# Side-chain substitutions in a minibinder against prefoldin subunit alpha

The target is the alpha subunit of prefoldin, a molecular chaperone, from the archaeon Methanococcoides.

Target sequence: MSETSEQDARNLAAQHRELQQNAESVNQQLGMVQMSIEDCTRAILTLEELKSASGAINTMIPLGAGALIHANIADVDKIVVSVGAGISVEKTPTEAIETLTQRKEELGKVVERLNGTLTQIGQRLASIESAVGNRPPQ

Starting minibinder, 67 residues: SPDYSGLSPAQKEALMQEVARQFEEMVEAGRRWLLEQGGTEDAKRSFRIFVYLLEDTAPARNRAIAQ

Predicted starting complex, target first:
């Protein structure tokens, strides 16, 4: 095998390793974005319950370690929503639902982009694997 | 926050199972409370809110342990 052919083989192997690492990173990002979508969904469901209530709500708040405390939610109309950069704003339940729904939609677009990236990485990995598989036996 | 990176896969699995068991115990406590209230629509709403709050904490811990 010539010096240039050995360098080409090393370059393909390096590209393959880098693409595998990128795919792992993208999968981890996808998992985090999916968790954020789930968090938005639960918050929206809670806000819909607050919005449907005819007054203050009694519920139980988990404290951790299996401990619970009874609580009364007196001010169901003031929702503090984080909007990024360490900034939070006060909203009604209807406004908070709108904000979180829009955030969930934007996260859905991020999921679509990340899945597209995984498809591109998979195609490049398959191309490299095919090129290696077509090499003459030594 | 707790550092789970030093646990073996078996230790992580055992911890996640214990978190799930505690979650189920707390849901059952809430269900007993709901029955004590007579299953009214207000009590059902309060129970649903409680479960949503609980789901926000326990599943997040399981995800952190798994990572």
């Amino acid at each position: 095998m010539s010096e240039t052919s050995e360098q080409d083989a090393r370059n393909l192997a390096a590209q393959h390793r880098e693409l595998q690492q990128n795919a792992e990173s993208v999968n981890q990002q996808l998992g985090m974005v999916q968790m954020s979508i789930e968090d938005c969904t639960r918050a929206i469901l809670t806000l819909e319950e607050l919005k449907s209530a005819s007054g203050a709500i009694n519920t139980m708040i988990p404290l951790g370690a299996g401990a619970l405390i009874h609580a009364n939610i007196a001010d169901v109309d003031k929702i503090v929503v984080s909007v990024g950069a360490g900034i939070s704003v006060e909203k009604t339940p209807t406004e908070a639902i709108e904000t979180l729904t829009q955030r969930k939609e934007e996260l859905g677009k991020v999921v679509e982009r990340l899945n597209g990236t995984l498809t591109q990485i998979g195609q490049r990995l398959a191309s490299i694997e095919s090129a290696v598989g077509n090499r003459p036996p030594q | 926050s707790p550092d789970y990176s030093g646990l073996s896969p078996a230790q992580k699995e055992a911890l996640m199972q214990e978190v799930a068991r505690q979650f189920e115990e707390m849901v059952e406590a809430g269900r007993r409370w709901l029955l004590e209230q007579g299953g009214t629509e207000d009590a059902k709403r309060s129970f649903r809110i409680f479960v949503y709050l609980l789901e926000d904490t326990a599943p997040a811990r399981n995800r952190a342990i798994a990572q």

The site has two main parts. A target helix presents Met35, Leu45 and Thr46 among the charged Asp39, Arg42 and Glu49. Beside it, the target's strands and loops offer a largely nonpolar surface that includes Ile57, Met60, Pro62 and Leu68. The binder meets this site with two helices, chiefly the second.

All structures and binding outcomes described here come from computation, and none has been measured. Each mutant is built on and compared with the incumbent, the best design so far. Residues belong to the binder unless identified as the target's.

## 1. F50W/E55W

F50W/E55W, in the second helix, is predicted to bind worse than the starting design. Phe50 originally rests against target Met60 and Leu68, while Glu55 only grazes target Arg42. The mutant cannot be placed reliably on the target. Two bulky indole rings may be hard to accommodate, but their effects cannot be separated.

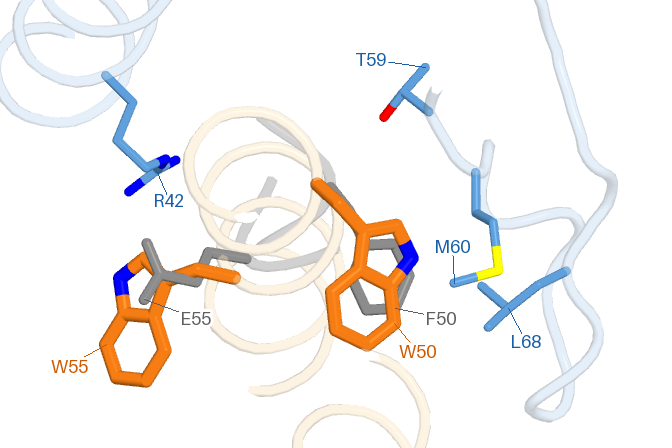
F50W/E55W, with old side chains in gray, new ones in orange, and target Arg42, Thr59, Met60 and Leu68 in blue. Throughout, dashed lines are the polar contacts of just the one model drawn; the text goes by what most predictions agree on, which may be fewer bonds.

## 2. Y52S/L53V

Y52S/L53V is predicted to impair binding. In the incumbent, Tyr52 lies against Leu45 and Thr46 of the target helix, and Leu53 lightly touches target Met60, Ile61 and Pro62. Both substitutions shorten a side chain, so lost nonpolar contact is a plausible cause, though the mutant's position is too uncertain to confirm it.

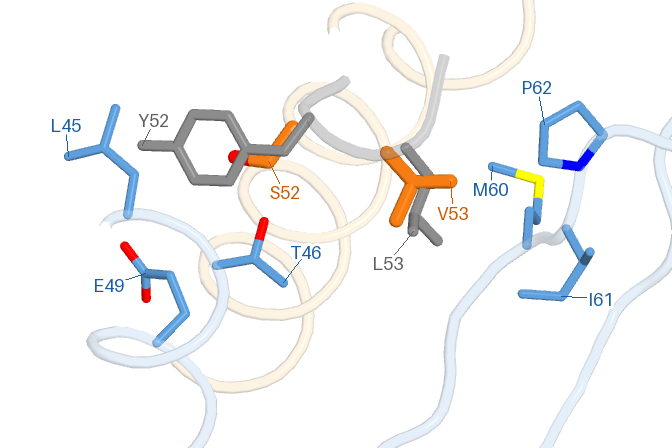
Y52S/L53V beside target Leu45, Thr46, Met60, Ile61 and Pro62.

## 3. Y52F/D56H

The Y52F/D56H pair is predicted to be deleterious. Phenylalanine keeps the ring of Tyr52 and drops its hydroxyl. Histidine removes the negative charge of Asp56, which forms a salt bridge with target Arg42 but also sits near the like-charged target Asp39. No dependable complex emerges to show which change is responsible.

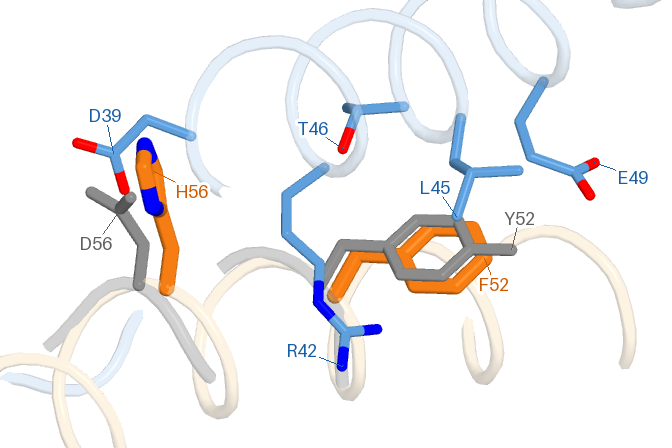
Y52F/D56H with target Asp39, Arg42, Leu45 and Thr46.

## 4. M26L/E55M

M26L/E55M is predicted to bind better and becomes the incumbent. In the first helix, Leu26 keeps the contacts methionine made with target Gly66 and Leu68. In the second, Met55 settles against target Arg42, which glutamate hardly reached, while Ile49 loses contact with target Thr59.

Arginine has a hydrocarbon stem as well as a charged tip, so a flexible nonpolar partner can suit it. That may explain the gain, although Leu26 could also contribute.

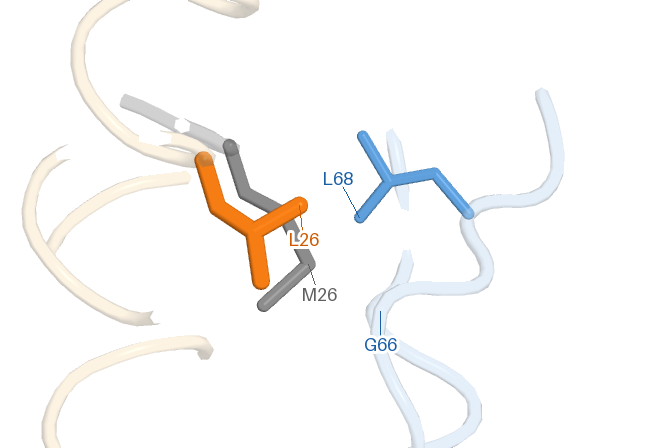
M26L next to target Gly66 and Leu68.

## 5. L53F

On its own, L53F is predicted to be neutral, and leucine stays. Leu53 contacts target Pro62 in the incumbent, and phenylalanine reaches target Ile61 as well. The position appears to have room for a larger hydrophobic group without rewarding it.

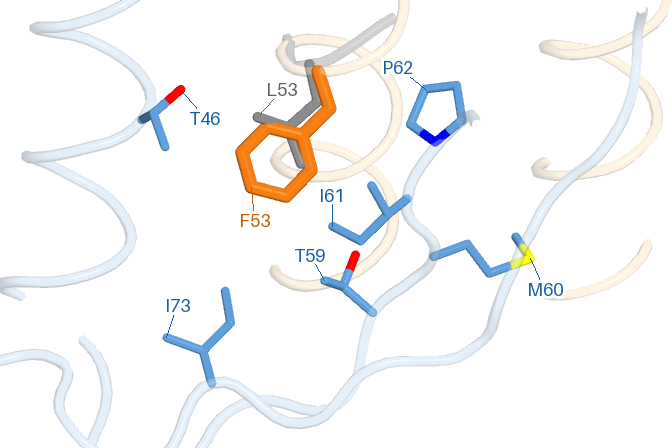
L53F among target Thr46, Met60, Ile61, Pro62 and Ile73.

## 6. L53G/R61A

With L53G/R61A, the design is predicted to bind far worse, and its placement becomes uncertain. Glycine removes the side chain that meets target Pro62 and tends to destabilize helices. Arg61 has no persistent contact with the target, which makes position 53 the likelier cause, although the pair does not isolate it.

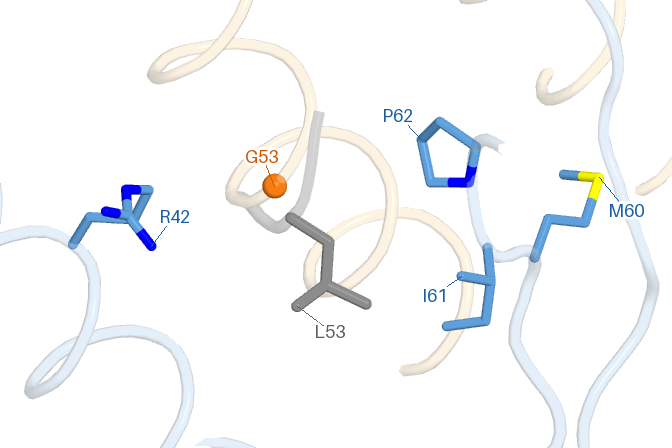
L53G with target Arg42, Met60, Ile61 and Pro62.

## 7. S46L

S46L is predicted to be strongly deleterious. Ser46 sits close against a target strand, hydrogen bonding to the backbone of target Asn58 and, through its own backbone, to target Thr59. The mutant yields no reliable bound arrangement. Leucine is probably too large for a place where helix and strand approach so closely.

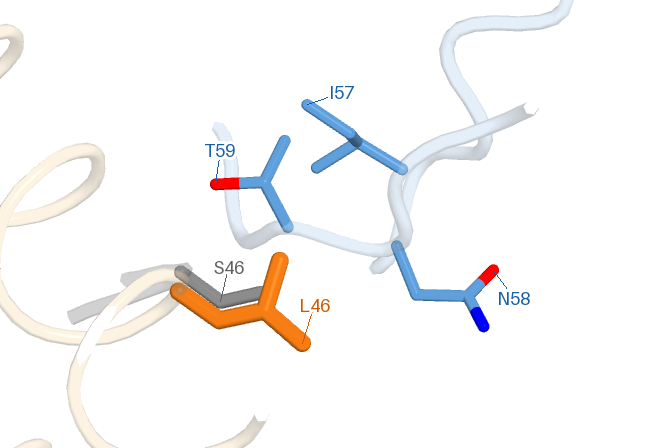
S46L alongside target Ile57, Asn58 and Thr59.

## 8. R45K

R45K is predicted to leave binding about the same, so arginine is retained. Arg45 forms a salt bridge with target Glu49 and leans on target Ser52 and Ala53. Lysine preserves the bridge and makes hydrogen bonds to the target at Ser52 and the backbone of Glu49. Either long, positive side chain seems to serve.

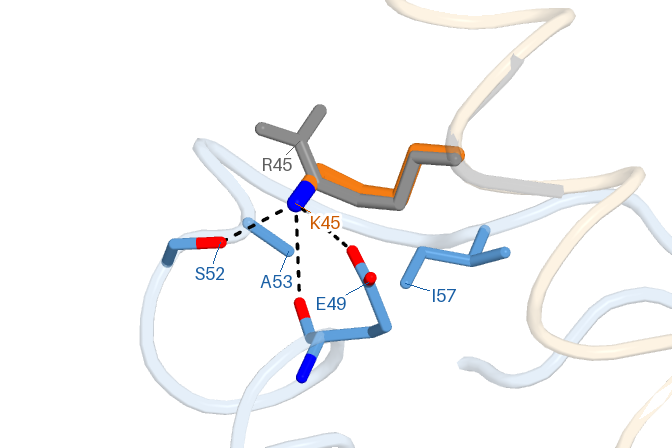
R45K with target Glu49, Ser52, Ala53 and Ile57.

## 9. D56A/P59A

D56A/P59A is predicted to improve binding greatly, and both substitutions are carried forward. Asp56 gives up its salt bridge to target Arg42, and Pro59 its packing against the same residue. The two alanines only brush that arginine.

New contacts therefore do not explain the gain. Removing Asp56 may relieve repulsion from target Asp39, and replacing proline, which lacks a backbone amide hydrogen, may steady the second helix. Either effect could dominate.

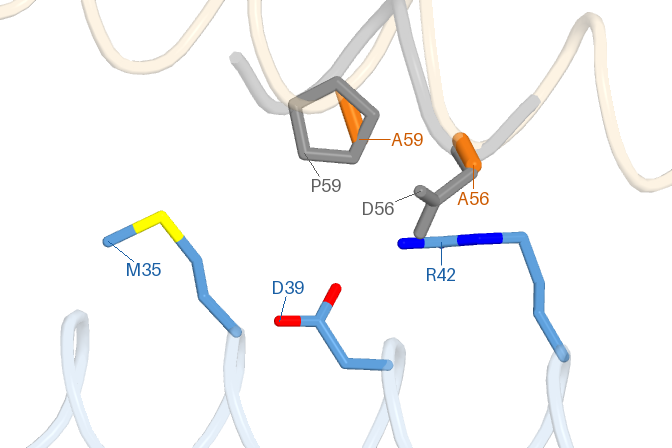
D56A/P59A opposite target Met35, Asp39 and Arg42.

## 10. I49H

The I49H mutant is predicted to bind far worse. Ile49 fits against both parts of the site, touching Glu49 on the target helix and Ile57 on a target strand. A flat, polar imidazole is probably a poor replacement for a branched hydrocarbon here, though the mutant's own contacts cannot be established.

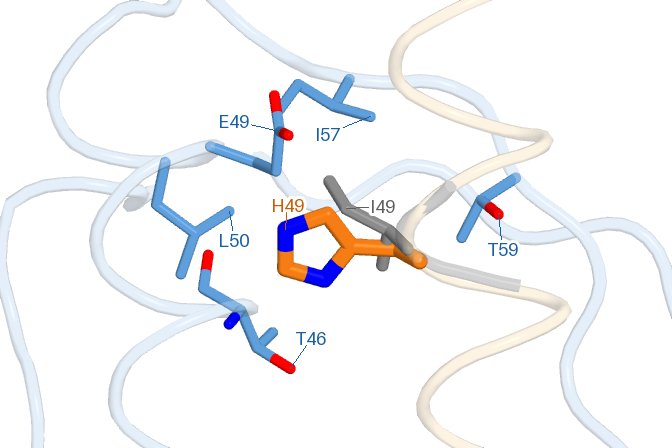
I49H superimposed on the incumbent's pose, with target Thr46, Glu49, Leu50, Ile57 and Thr59.

## 11. M55E

M55E, which restores the starting residue, is predicted to impair binding. Glutamate still lies against target Arg42 but forms no salt bridge with it. Elsewhere, Tyr52 gains contact with that arginine, while Ser46 loses its packing against target Thr59 and Leu53 against target Pro62. This single reversal supports a contribution from Met55 in mutant 4, and shows that a nearby opposite charge need not be the best partner.

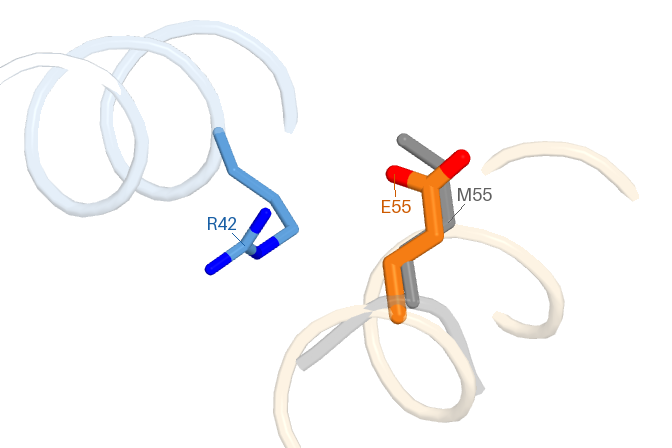
M55E beside target Arg42.

## 12. G30F/F50M

G30F/F50M, with one substitution in each helix, is predicted to be strongly deleterious. Gly30 scarcely meets target Met60, whereas Phe30 covers target Met60 and Leu68, the former partners of Phe50. Met50 contacts target Thr59 and Met60.

Meanwhile, Ser46 loses its backbone hydrogen bond and packing with target Thr59, and Leu53 loses target Pro62. The new ring may wedge the second helix away from the strand, but removing Phe50 could be costly in itself.

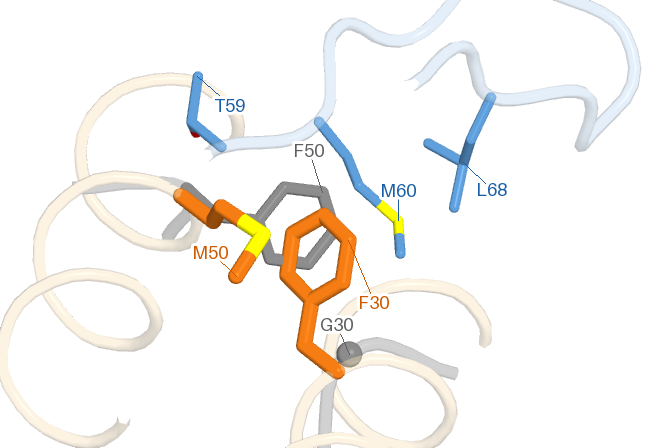
G30F/F50M with target Thr59, Met60 and Leu68.

## 13. T57E

T57E is predicted to be beneficial and joins the incumbent. Thr57 only skims target Pro62, while the longer glutamate rests against it. No salt bridge appears, so the benefit may come from reach, or from glutamate suiting a helix better than the beta-branched threonine does.

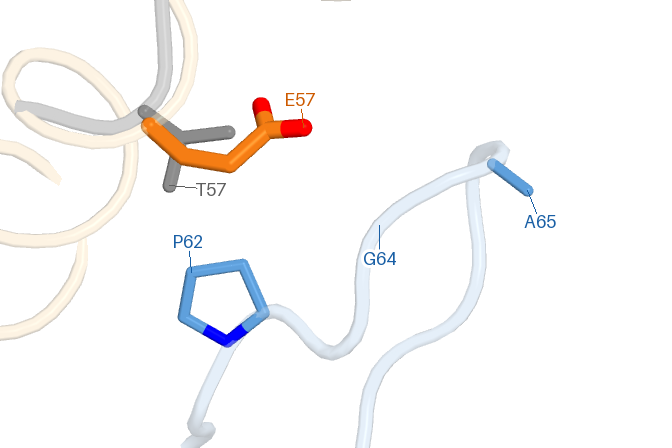
T57E near target Pro62, Gly64 and Ala65.

## 14. I49P/F50R

I49P/F50R is predicted to impair binding severely. It replaces neighboring hydrophobic residues that together cover target Glu49, Ile57, Met60 and Leu68, and no trustworthy complex results. Proline may distort the second helix, while arginine would bring a charge to a nonpolar patch.

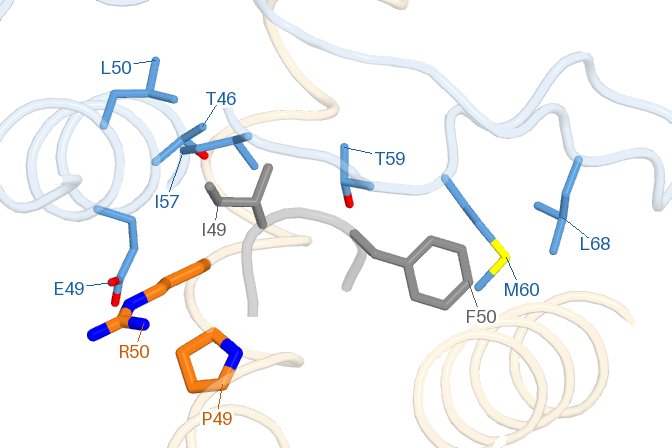
I49P/F50R overlaid on the incumbent's pose, with target Glu49, Ile57, Met60 and Leu68.

## 15. S46G

The S46G mutant is predicted to bind better and takes over as incumbent. Glycine keeps the backbone hydrogen bond to target Thr59, but gives up serine's packing there and its bond to target Asn58. Contacts form between Trp33 and target Asn58, Arg45 and target Ile57, and Ile49 and target Thr46. Those of Gln22 with target Gly66 and Ala56 with target Arg42 lapse.

Read alongside S46L, this suggests that small size matters most here, perhaps because it lets the surrounding residues settle closer.

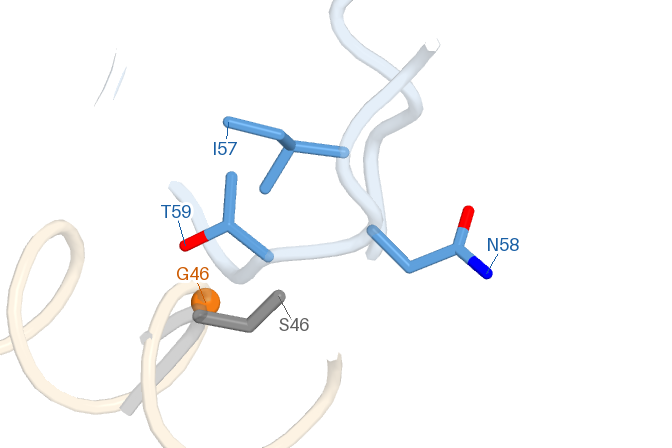
S46G alongside target Ile57, Asn58 and Thr59.

## 16. F50I/E57R

Together, F50I/E57R are predicted to be deleterious. Ile50 touches target Thr59 and Met60 but lacks phenylalanine's contact with target Leu68. Glu57 by now only grazes target Pro62, Gly64 and Ala65. Arg57 lies against that glycine, and Gln22 regains target Gly66. Position 50 also lost target Leu68 in mutant 12, which points to the ring's reach, though the charge reversal at 57 may matter too.

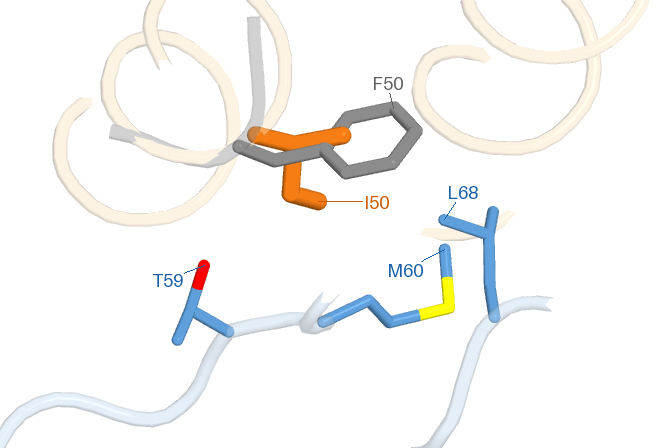
F50I with target Thr59, Met60 and Leu68.

## 17. K44E/R61Q

K44E/R61Q is predicted to be neutral and is not kept. Neither position holds a lasting contact with the target, before or after, which may be why the charge changes are tolerated. Elsewhere, Ile49 trades target Ile57 for target Leu50, Glu57 hydrogen bonds to the backbone of target Gly64, and Arg63 gains a salt bridge with target Glu38, all without net advantage.

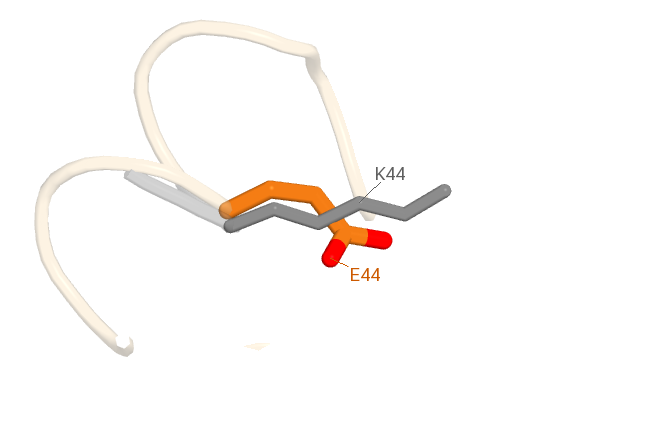
K44E, with no target residue near enough to be drawn.

## The resulting design

The best design overall is mutant 15, which carries M26L/S46G/E55M/D56A/T57E/P59A. It is predicted to bind far better than the starting design, and its interface is modelled with confidence.

Final sequence: SPDYSGLSPAQKEALMQEVARQFEELVEAGRRWLLEQGGTEDAKRGFRIFVYLLMAEAAARNRAIAQ

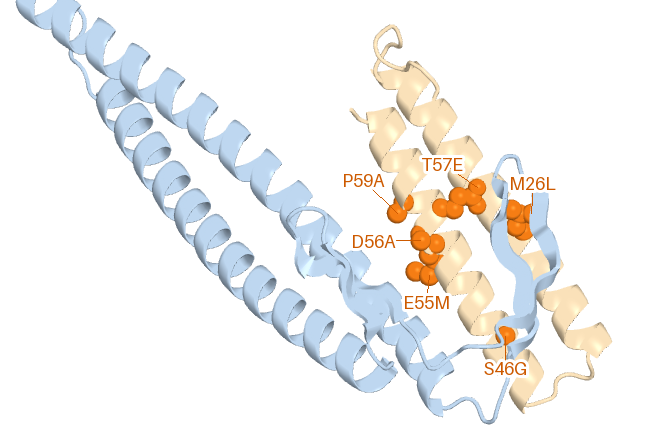
The whole final complex, with the target in pale blue, the binder in pale orange and side chains that differ from the start as orange spheres.

## What this target wants from a binder

The predictions favor a hydrophobic face on the second helix: Ile49 spanning the target's helix and strand, Phe50 over target Met60 and Leu68, Tyr52 against target Leu45 and Thr46, and leucine or phenylalanine at 53 on target Pro62. The evidence for Phe50 and Tyr52 comes only from paired substitutions. Leu26, Trp33 and Leu54 extend the nonpolar contact, though the last two are never varied.

They also favor glycine at 46, arginine or lysine at 45 facing target Glu49, methionine over glutamate at 55 beside target Arg42, glutamate over threonine at 57, and alanines together at 56 and 59. The unvaried Arg48 and Arg63 supply salt bridges to target Glu49 and Asp39, respectively.

The predictions argue against bulk at 46 and histidine at 49. Less directly, they discourage shrinking 52 or 53, a large ring at 30, a charge at 50, an acid near target Asp39, and proline within the second helix.